Interviewer: What is the starting design, and how does it sit on its target, translation initiation factor IF-1 from Alphaproteobacteria?

The target sequence is: MAKTEPIIVTGEVIKVLPKETKFKVKLSDSEHIITAYISGKIRMHHIKIIRGDKVDVEMTPYDLNMGRITHRHK

The starting minibinder is: GLDIEVLIIAVANIVDEGKEYTLLMVQMTIRDKADPSKVRREAKLLRLPLAELERRGYYEVPVTLKDGSIVRLTINYTPAPDGHPKFEIIVN

A model of the two together, with the target as the first chain:
């Protein structure tokens, strides 16, 4: 079968976990909160993610509680 | 106007504070009627109270698109004896 395309949802960071590599993100239009880690691109560009940031999160249909932050909105 | 198609791409059940919810991950395919060659896709993860789905047979939820417009979805719920309920989404 063809590869599953990545699914991008938006959300807001509500908590920064220790070491600033994992975050709690409340997804847009939802009460659902996921745990997200930062992408290598975010890390390589030294982008700091703080509480209140709006982010794009890459998710898969196989785990609706985890995601990967790929973009920080201004 | 917009033409919007909705596809359910994941379903899961969770328990939060003793209450059951259904999570629906949906992908919305959005076309502007004035320029149908431009297609965009937005994903949303909906969190629906299972008790309301079971009681009413449906749940209505507003969803805000990236362009700021609001789309109202009706999630129809049909329980099944095999334990695999059916969902149908109507765009209003």
């Amino acid at each position: 079968m063809a590869k599953t395309e990545p699914i991008i949802v938006t959300g807001e960071v509500i908590k920064v976990l220790p070491k600033e590599t994992k975050f709690k993100v409340k997804l847009s239009d939802s009460e659902h909160i996921i745990t997200a880690y930062i992408s290598g691109k975010i890390r390589m560009h030294h982008i700091k993610i703080i509480r209140g940031d709006k982010v794009d999160v890459e998710m898969t249909p196989y785990d609706l509680n985890m995601g990967r932050i790929t973009h920080r909105h201004k | 106007g917009l033409d919007i198609e909705v596809l359910i791409i994941a379903v899961a059940n969770i328990v939060d504070e003793g209450k059951e919810y259904t999570l629906l991950m949906v992908q919305m395919t959005i076309r502007d009627k004035a320029d149908p060659s431009k297609v965009r896709r937005e994903a949303k993860l909906l969190r629906l109270p299972l008790a309301e789905l079971e009681r009413r047979g449906y749940y209505e939820v507003p969803v805000t698109l990236k362009d700021g417009s609001i789309v109202r979805l009706t999630i129809n719920y049909t329980p099944a004896p095999d334990g695999h309920p059916k969902f149908e989404i109507i765009v209003n």

Designer: All structures and binding outcomes here are computed predictions, not experimental measurements. The binder lays its strands against the target. Binder I9, A10, L23 and M25 cover a mostly hydrophobic patch formed by target I7, H32, M59, P61 and L64. Binder L45 rests against target L27, H32 and L64, with a backbone hydrogen bond to S30. Along the same target loop, binder K44 and T64 engage target D29, and binder R47 lies against target E31 and H32.

Interviewer: Is the binder's L23Y variant worth synthesizing if my goal is tighter binding?

Designer: No, it is predicted to bind worse. Binder L23 nestles against target H32 and L64, whereas the tyrosine variant has no reliable placement. Its larger, rigid ring may not fit there. The starting design remains the incumbent, the best so far, on which each new trial builds.

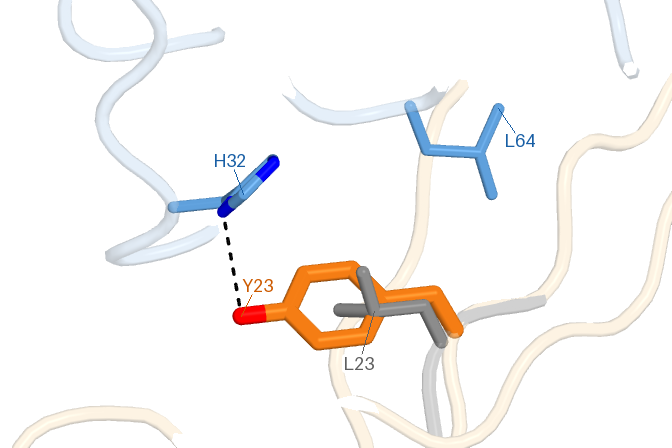
L23Y is shown with the old side chain in gray, the new one in orange, and target H32 and L64 in blue. These views use one predicted model apiece and draw its polar contacts as dashes; the discussion ignores those that don't recur across predictions.

Interviewer: What's the likely effect of L45V?

Designer: A large predicted gain in binding, making this the incumbent. Valine keeps the packing against target L27 and H32 and the backbone hydrogen bond to S30, but trades target L64 for M59. Binder M25 also reaches target T60. Valine is shorter and favors strands, so it may let the surfaces settle closer together.

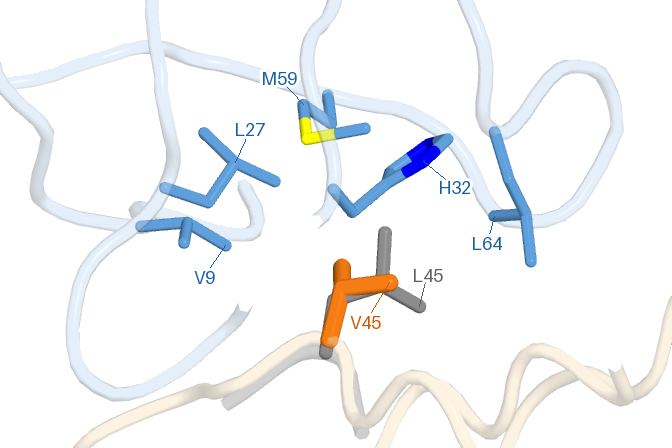
L45V is shown with target V9, L27, H32, M59 and L64.

Interviewer: Will the target be bound less tightly after L23K with A43I?

Designer: Yes, far less tightly, the prediction says. Binder L23 had packed against target H32 and L64, and A43 had grazed target I7, I8 and V9; now no dependable arrangement emerges. A partly buried charge or crowding by isoleucine could be responsible, but this trial cannot separate them.

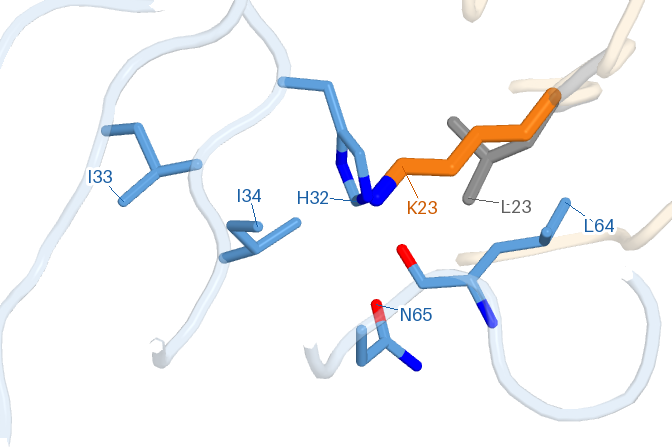
L23K is shown with the variant laid onto the earlier design's pose, beside target H32, I33, I34, L64 and N65.

Interviewer: Rate I9L with K66R as positive, negative, or null for affinity.

Designer: Positive, by prediction, and both join the incumbent. Leucine covers target I7 as isoleucine did. In a binder loop, K66 only brushed target T10, whereas arginine forms a salt bridge with target D56. Binder M25 also picks up target P61. The new charge pair is a plausible cause, though neither replacement is tested alone.

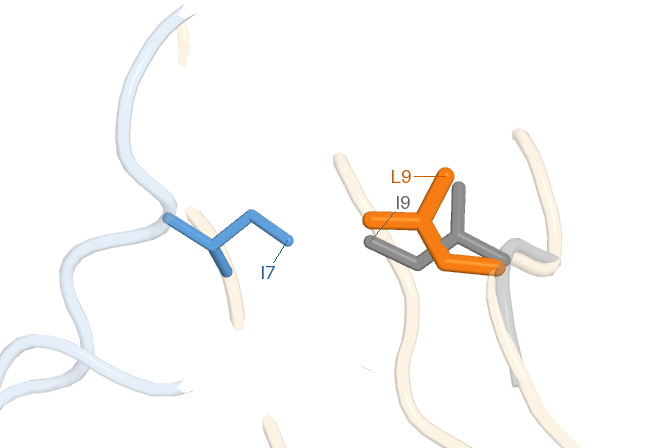
I9L is shown beside target I7.

Interviewer: Could V45G give the binder a tighter hold on the target?

Designer: No, a far looser hold is predicted. Glycine removes the side chain that meets target L27, H32 and M59, and the binding position becomes uncertain. It probably leaves a cavity and makes the strand more flexible.

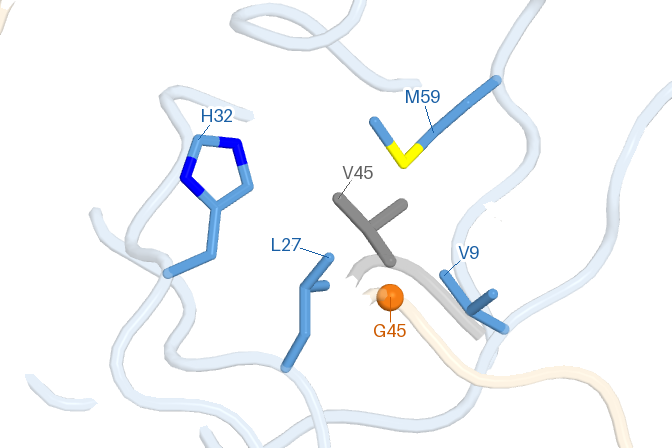
V45G is shown with target V9, L27, H32 and M59.

Interviewer: Might the A34S variant be expected to bind more poorly?

Designer: No; predicted binding is similar, so the incumbent stays. Neither alanine nor serine in this binder loop makes lasting contact with the target, which presumably leaves the added hydroxyl nothing to contribute.

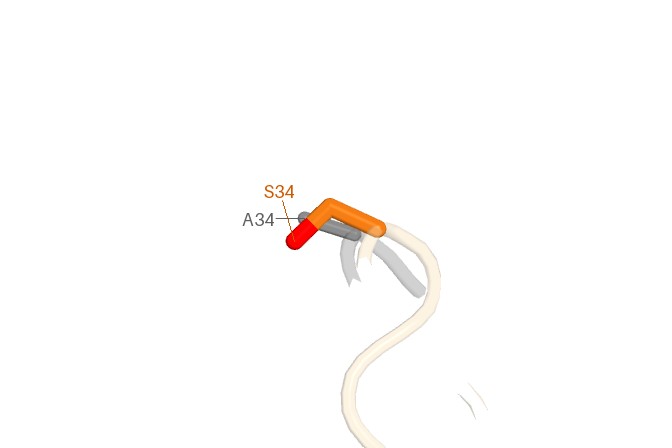
A34S is shown with no target residue close enough to draw.

Interviewer: Is T64K worth making for tighter binding?

Designer: No, it is expected to bind worse. This strand position keeps its backbone hydrogen bond to target D29, but neighboring binder V63 loses its packing against that aspartate. Lysine gains no salt bridge in return, so an opposite charge nearby is apparently not enough.

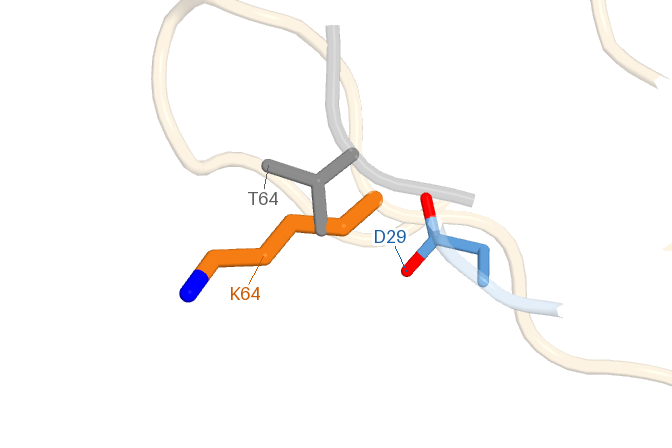
T64K is shown beside target D29.

Interviewer: What's the likely effect of L9D with L23Q?

Designer: A large predicted loss in binding. Binder L9 packed against target I7, while aspartate only skims I7 and P61. Glutamine hydrogen-bonds to target H32 but gives up leucine's packing against H32 and L64. The bond seems poor compensation for lost hydrophobic cover, though each replacement's share is unknown.

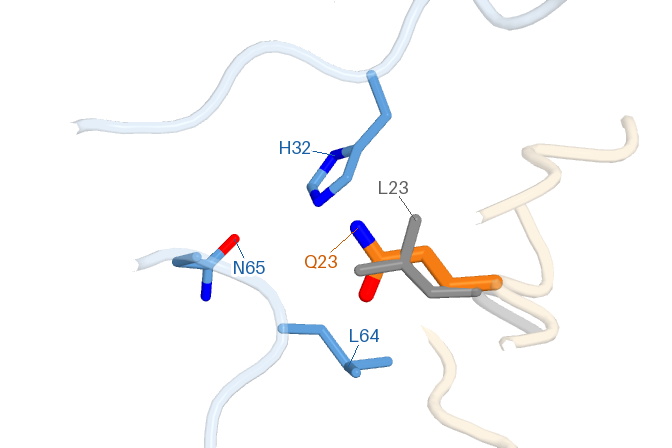
L23Q is shown with target H32, L64 and N65.

Interviewer: Will the target be bound less tightly after V45S?

Designer: Yes, much less tightly in the model. Serine hydrogen-bonds to target S30 but loses valine's packing against L27, H32 and M59. Elsewhere, binder M25 loses target T60 and P61, and binder R41 loses a salt bridge to target E5, although binder I14 gains packing against target H32. This suggests that the interface shifts without valine's support.

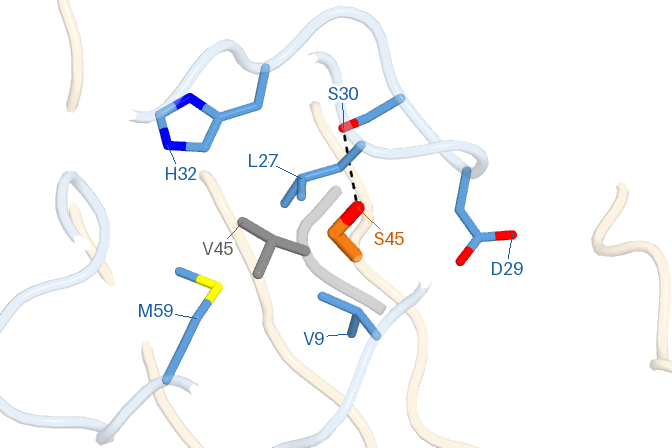
V45S is shown with target V9, L27, D29, S30, H32 and M59.

Interviewer: How would you rate V45T for affinity: positive, negative, or null?

Designer: Strongly negative, as predicted. Valine's fit against target L27, H32 and M59 gives way to an uncertain placement. Threonine has nearly the same shape, with a hydroxyl in place of a methyl, so the site appears to need nonpolar character as well as suitable size.

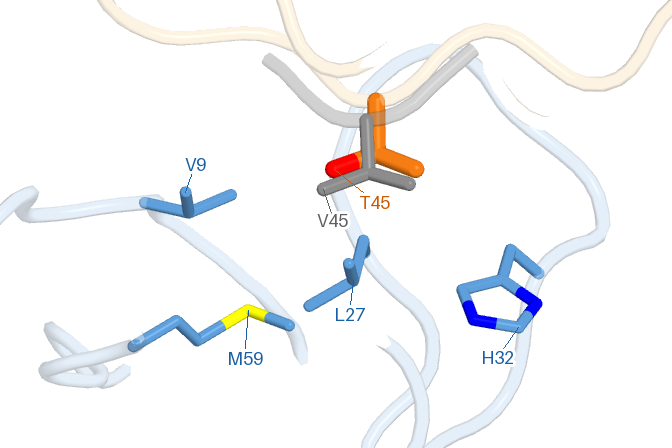
V45T is shown with target V9, L27, H32 and M59.

Interviewer: Could A43L tighten the binder's hold?

Designer: No, the computed hold is far looser. Alanine lightly touches target I7, I8 and V9, and with leucine no convincing complex forms. Light contact need not mean spare room: the binder strand probably runs too close to the target for a larger side chain.

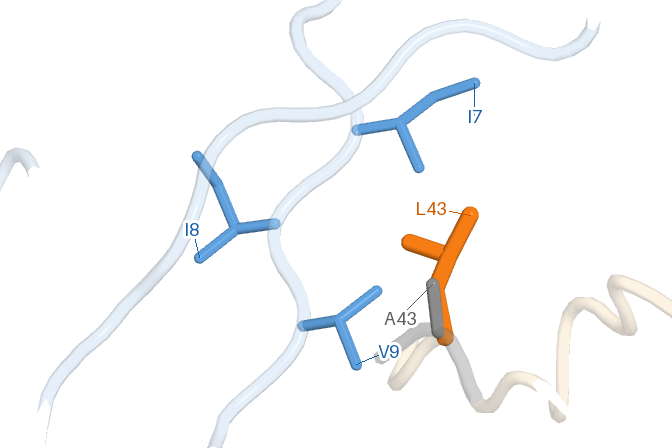
A43L is shown with target I7, I8 and V9.

Interviewer: Might T64H be expected to bind the target more poorly?

Designer: No; it is predicted to bind better and becomes the incumbent. Histidine retains threonine's backbone hydrogen bond to target D29 and adds further hydrogen bonding and packing with that residue. Its compact polar ring may meet the aspartate in a way that flexible lysine does not.

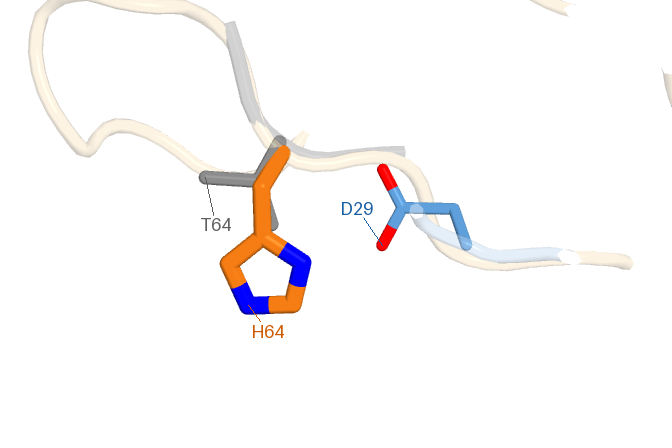
T64H is shown beside target D29.

Interviewer: Is R47D worth synthesizing to improve binding?

Designer: Probably not; predicted binding looks unchanged. Arginine lies against target E31 and H32. Aspartate instead packs against target S30 and E31, hydrogen-bonding to S30 and the backbone of E31. Binder K44 gains a hydrogen bond to target S28, while binder V45 loses target H32. These changes may cancel, and the incumbent keeps arginine.

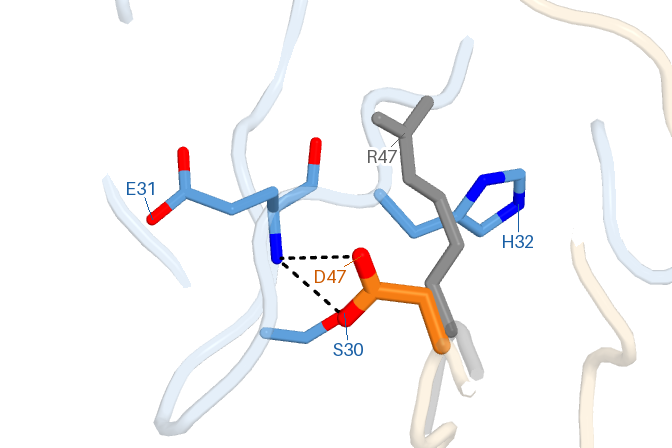
R47D is shown with target S30, E31 and H32.

Interviewer: What effect is R41Y likely to have?

Designer: No real change is predicted, so it is not kept. Binder R41 forms a salt bridge with target E5, while tyrosine finds no steady partner. That bridge seems dispensable, perhaps because water competes for both charges.

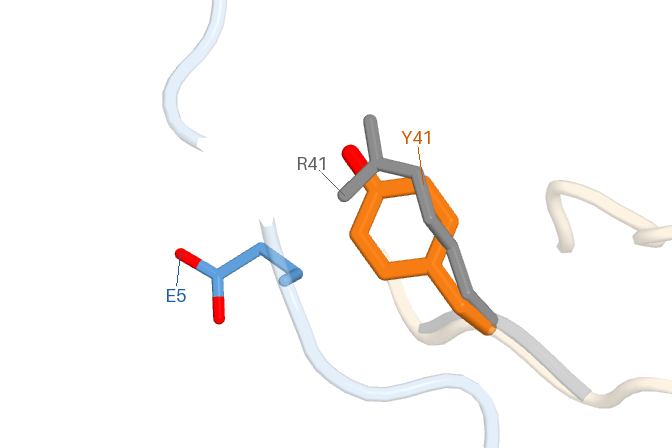
R41Y is shown beside target E5.

Interviewer: Will the target be held less tightly after I14L with R47K?

Designer: No, about equally tightly in the model. Binder I14 grazes target H32, and leucine merely grazes H32 and N65. Lysine preserves arginine's charge and its packing against target E31 and H32. Binder M25 loses target M59, but these conservative replacements seem tolerated together. Neither is carried forward.

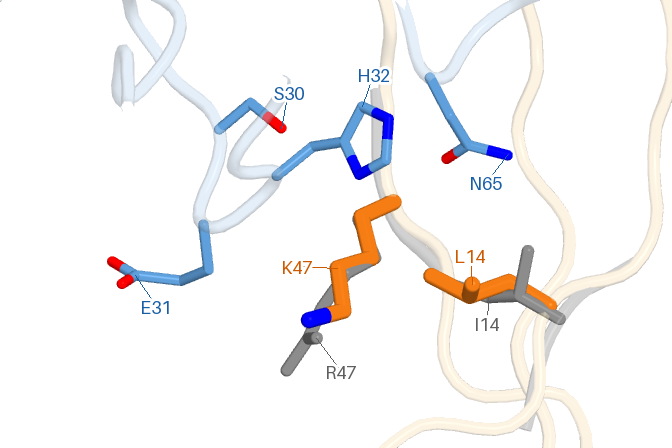
R47K and I14L are shown with target S30, E31, H32 and N65.

Interviewer: Rate T22V with R47K as positive, negative, or null for affinity.

Designer: Null, by prediction, and the incumbent stands. Binder position 22 has no persistent target contact with either side chain, and lysine again lies against target E31 and H32. Binder M25 loses target M59 and binder V45 loses target H32; the contacts do not explain why that costs so little.

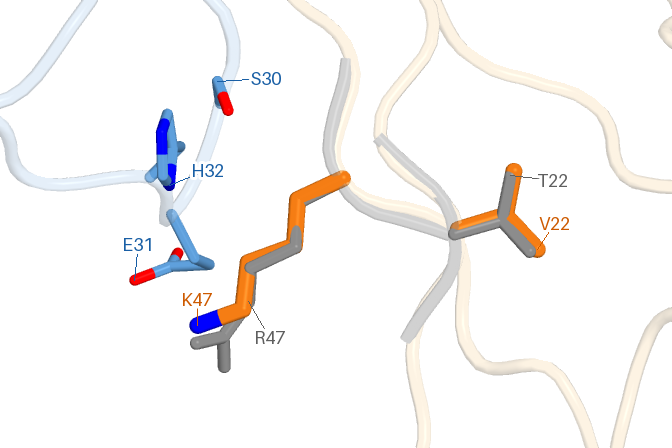
R47K and T22V are shown with target S30, E31 and H32.

Interviewer: Could M25R with A43L give a tighter hold?

Designer: No, a much looser hold is expected. Binder M25 had spread across target I7, M59, T60, P61 and L64, with binder A43 just touching target I7, I8 and V9. The variant cannot be placed reliably. Arginine plausibly suits that hydrophobic patch poorly, but A43L alone already gives a large predicted loss, so the effect of M25R is unresolved.

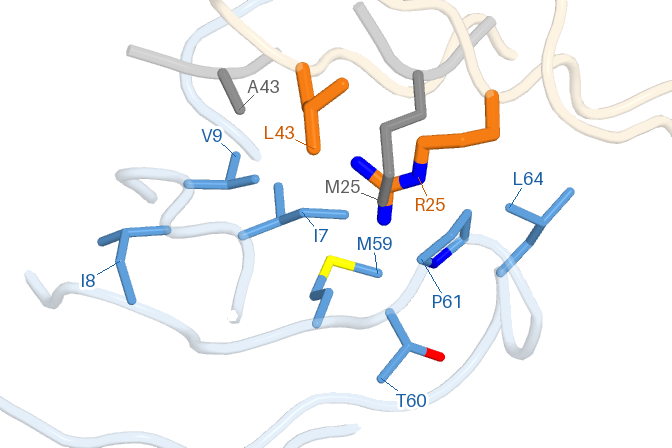
M25R and A43L are shown with target I7, I8, V9, M59, T60, P61 and L64.

Interviewer: Might the V45H variant bind more poorly?

Designer: Yes, far poorer binding is expected. Where valine tucks against target L27, H32 and M59, histidine yields no trustworthy arrangement. Its ring is probably too bulky and too polar for the site.

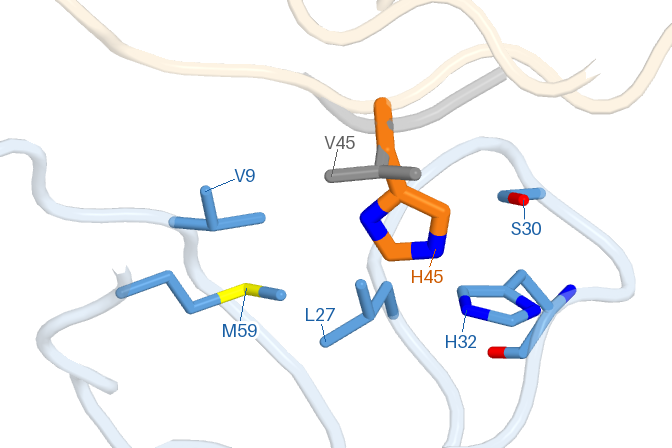
V45H is shown with the variant laid onto the earlier design's pose, beside target V9, L27, S30, H32 and M59.

Interviewer: Which design comes out best overall?

Designer: The one carrying I9L, L45V, T64H and K66R. It is predicted to bind far better than the start, with a confidently modelled interface.

Its sequence is: GLDIEVLILAVANIVDEGKEYTLLMVQMTIRDKADPSKVRREAKVLRLPLAELERRGYYEVPVHLRDGSIVRLTINYTPAPDGHPKFEIIVN

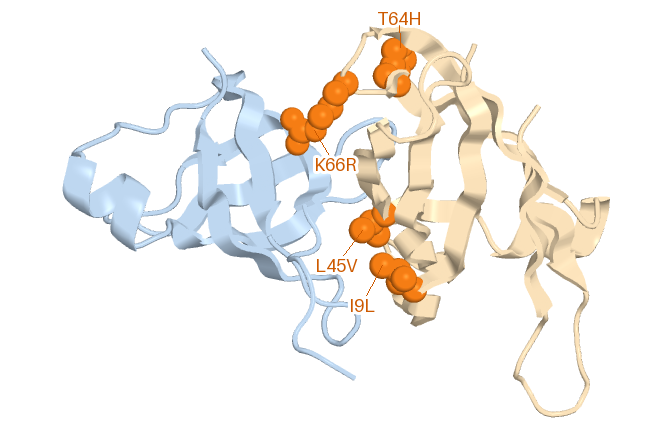
The final complex is shown with the target in pale blue, the binder in pale orange, and side chains that differ from the start as orange spheres.

Interviewer: What does this target want from a binder?

Designer: The predictions favor a closely fitted hydrophobic center. At binder position 45 that means valine, facing target L27, H32 and M59; leucine, glycine and the polar replacements all fare much worse. Nonpolar binder L9, A10, L23 and M25 cover the adjoining patch around target I7, P61 and L64, and position 43 is best left small.

Around that center, they favor binder H64 against target D29, and binder R66 paired with target D56, though its benefit is seen only together with I9L. Binder positions 41 and 47 tolerate the replacements tried. The predictions argue against bulk at binder position 43, tyrosine at 23, lysine at 64 and, less certainly, polar or charged side chains at 9, 23 and 25.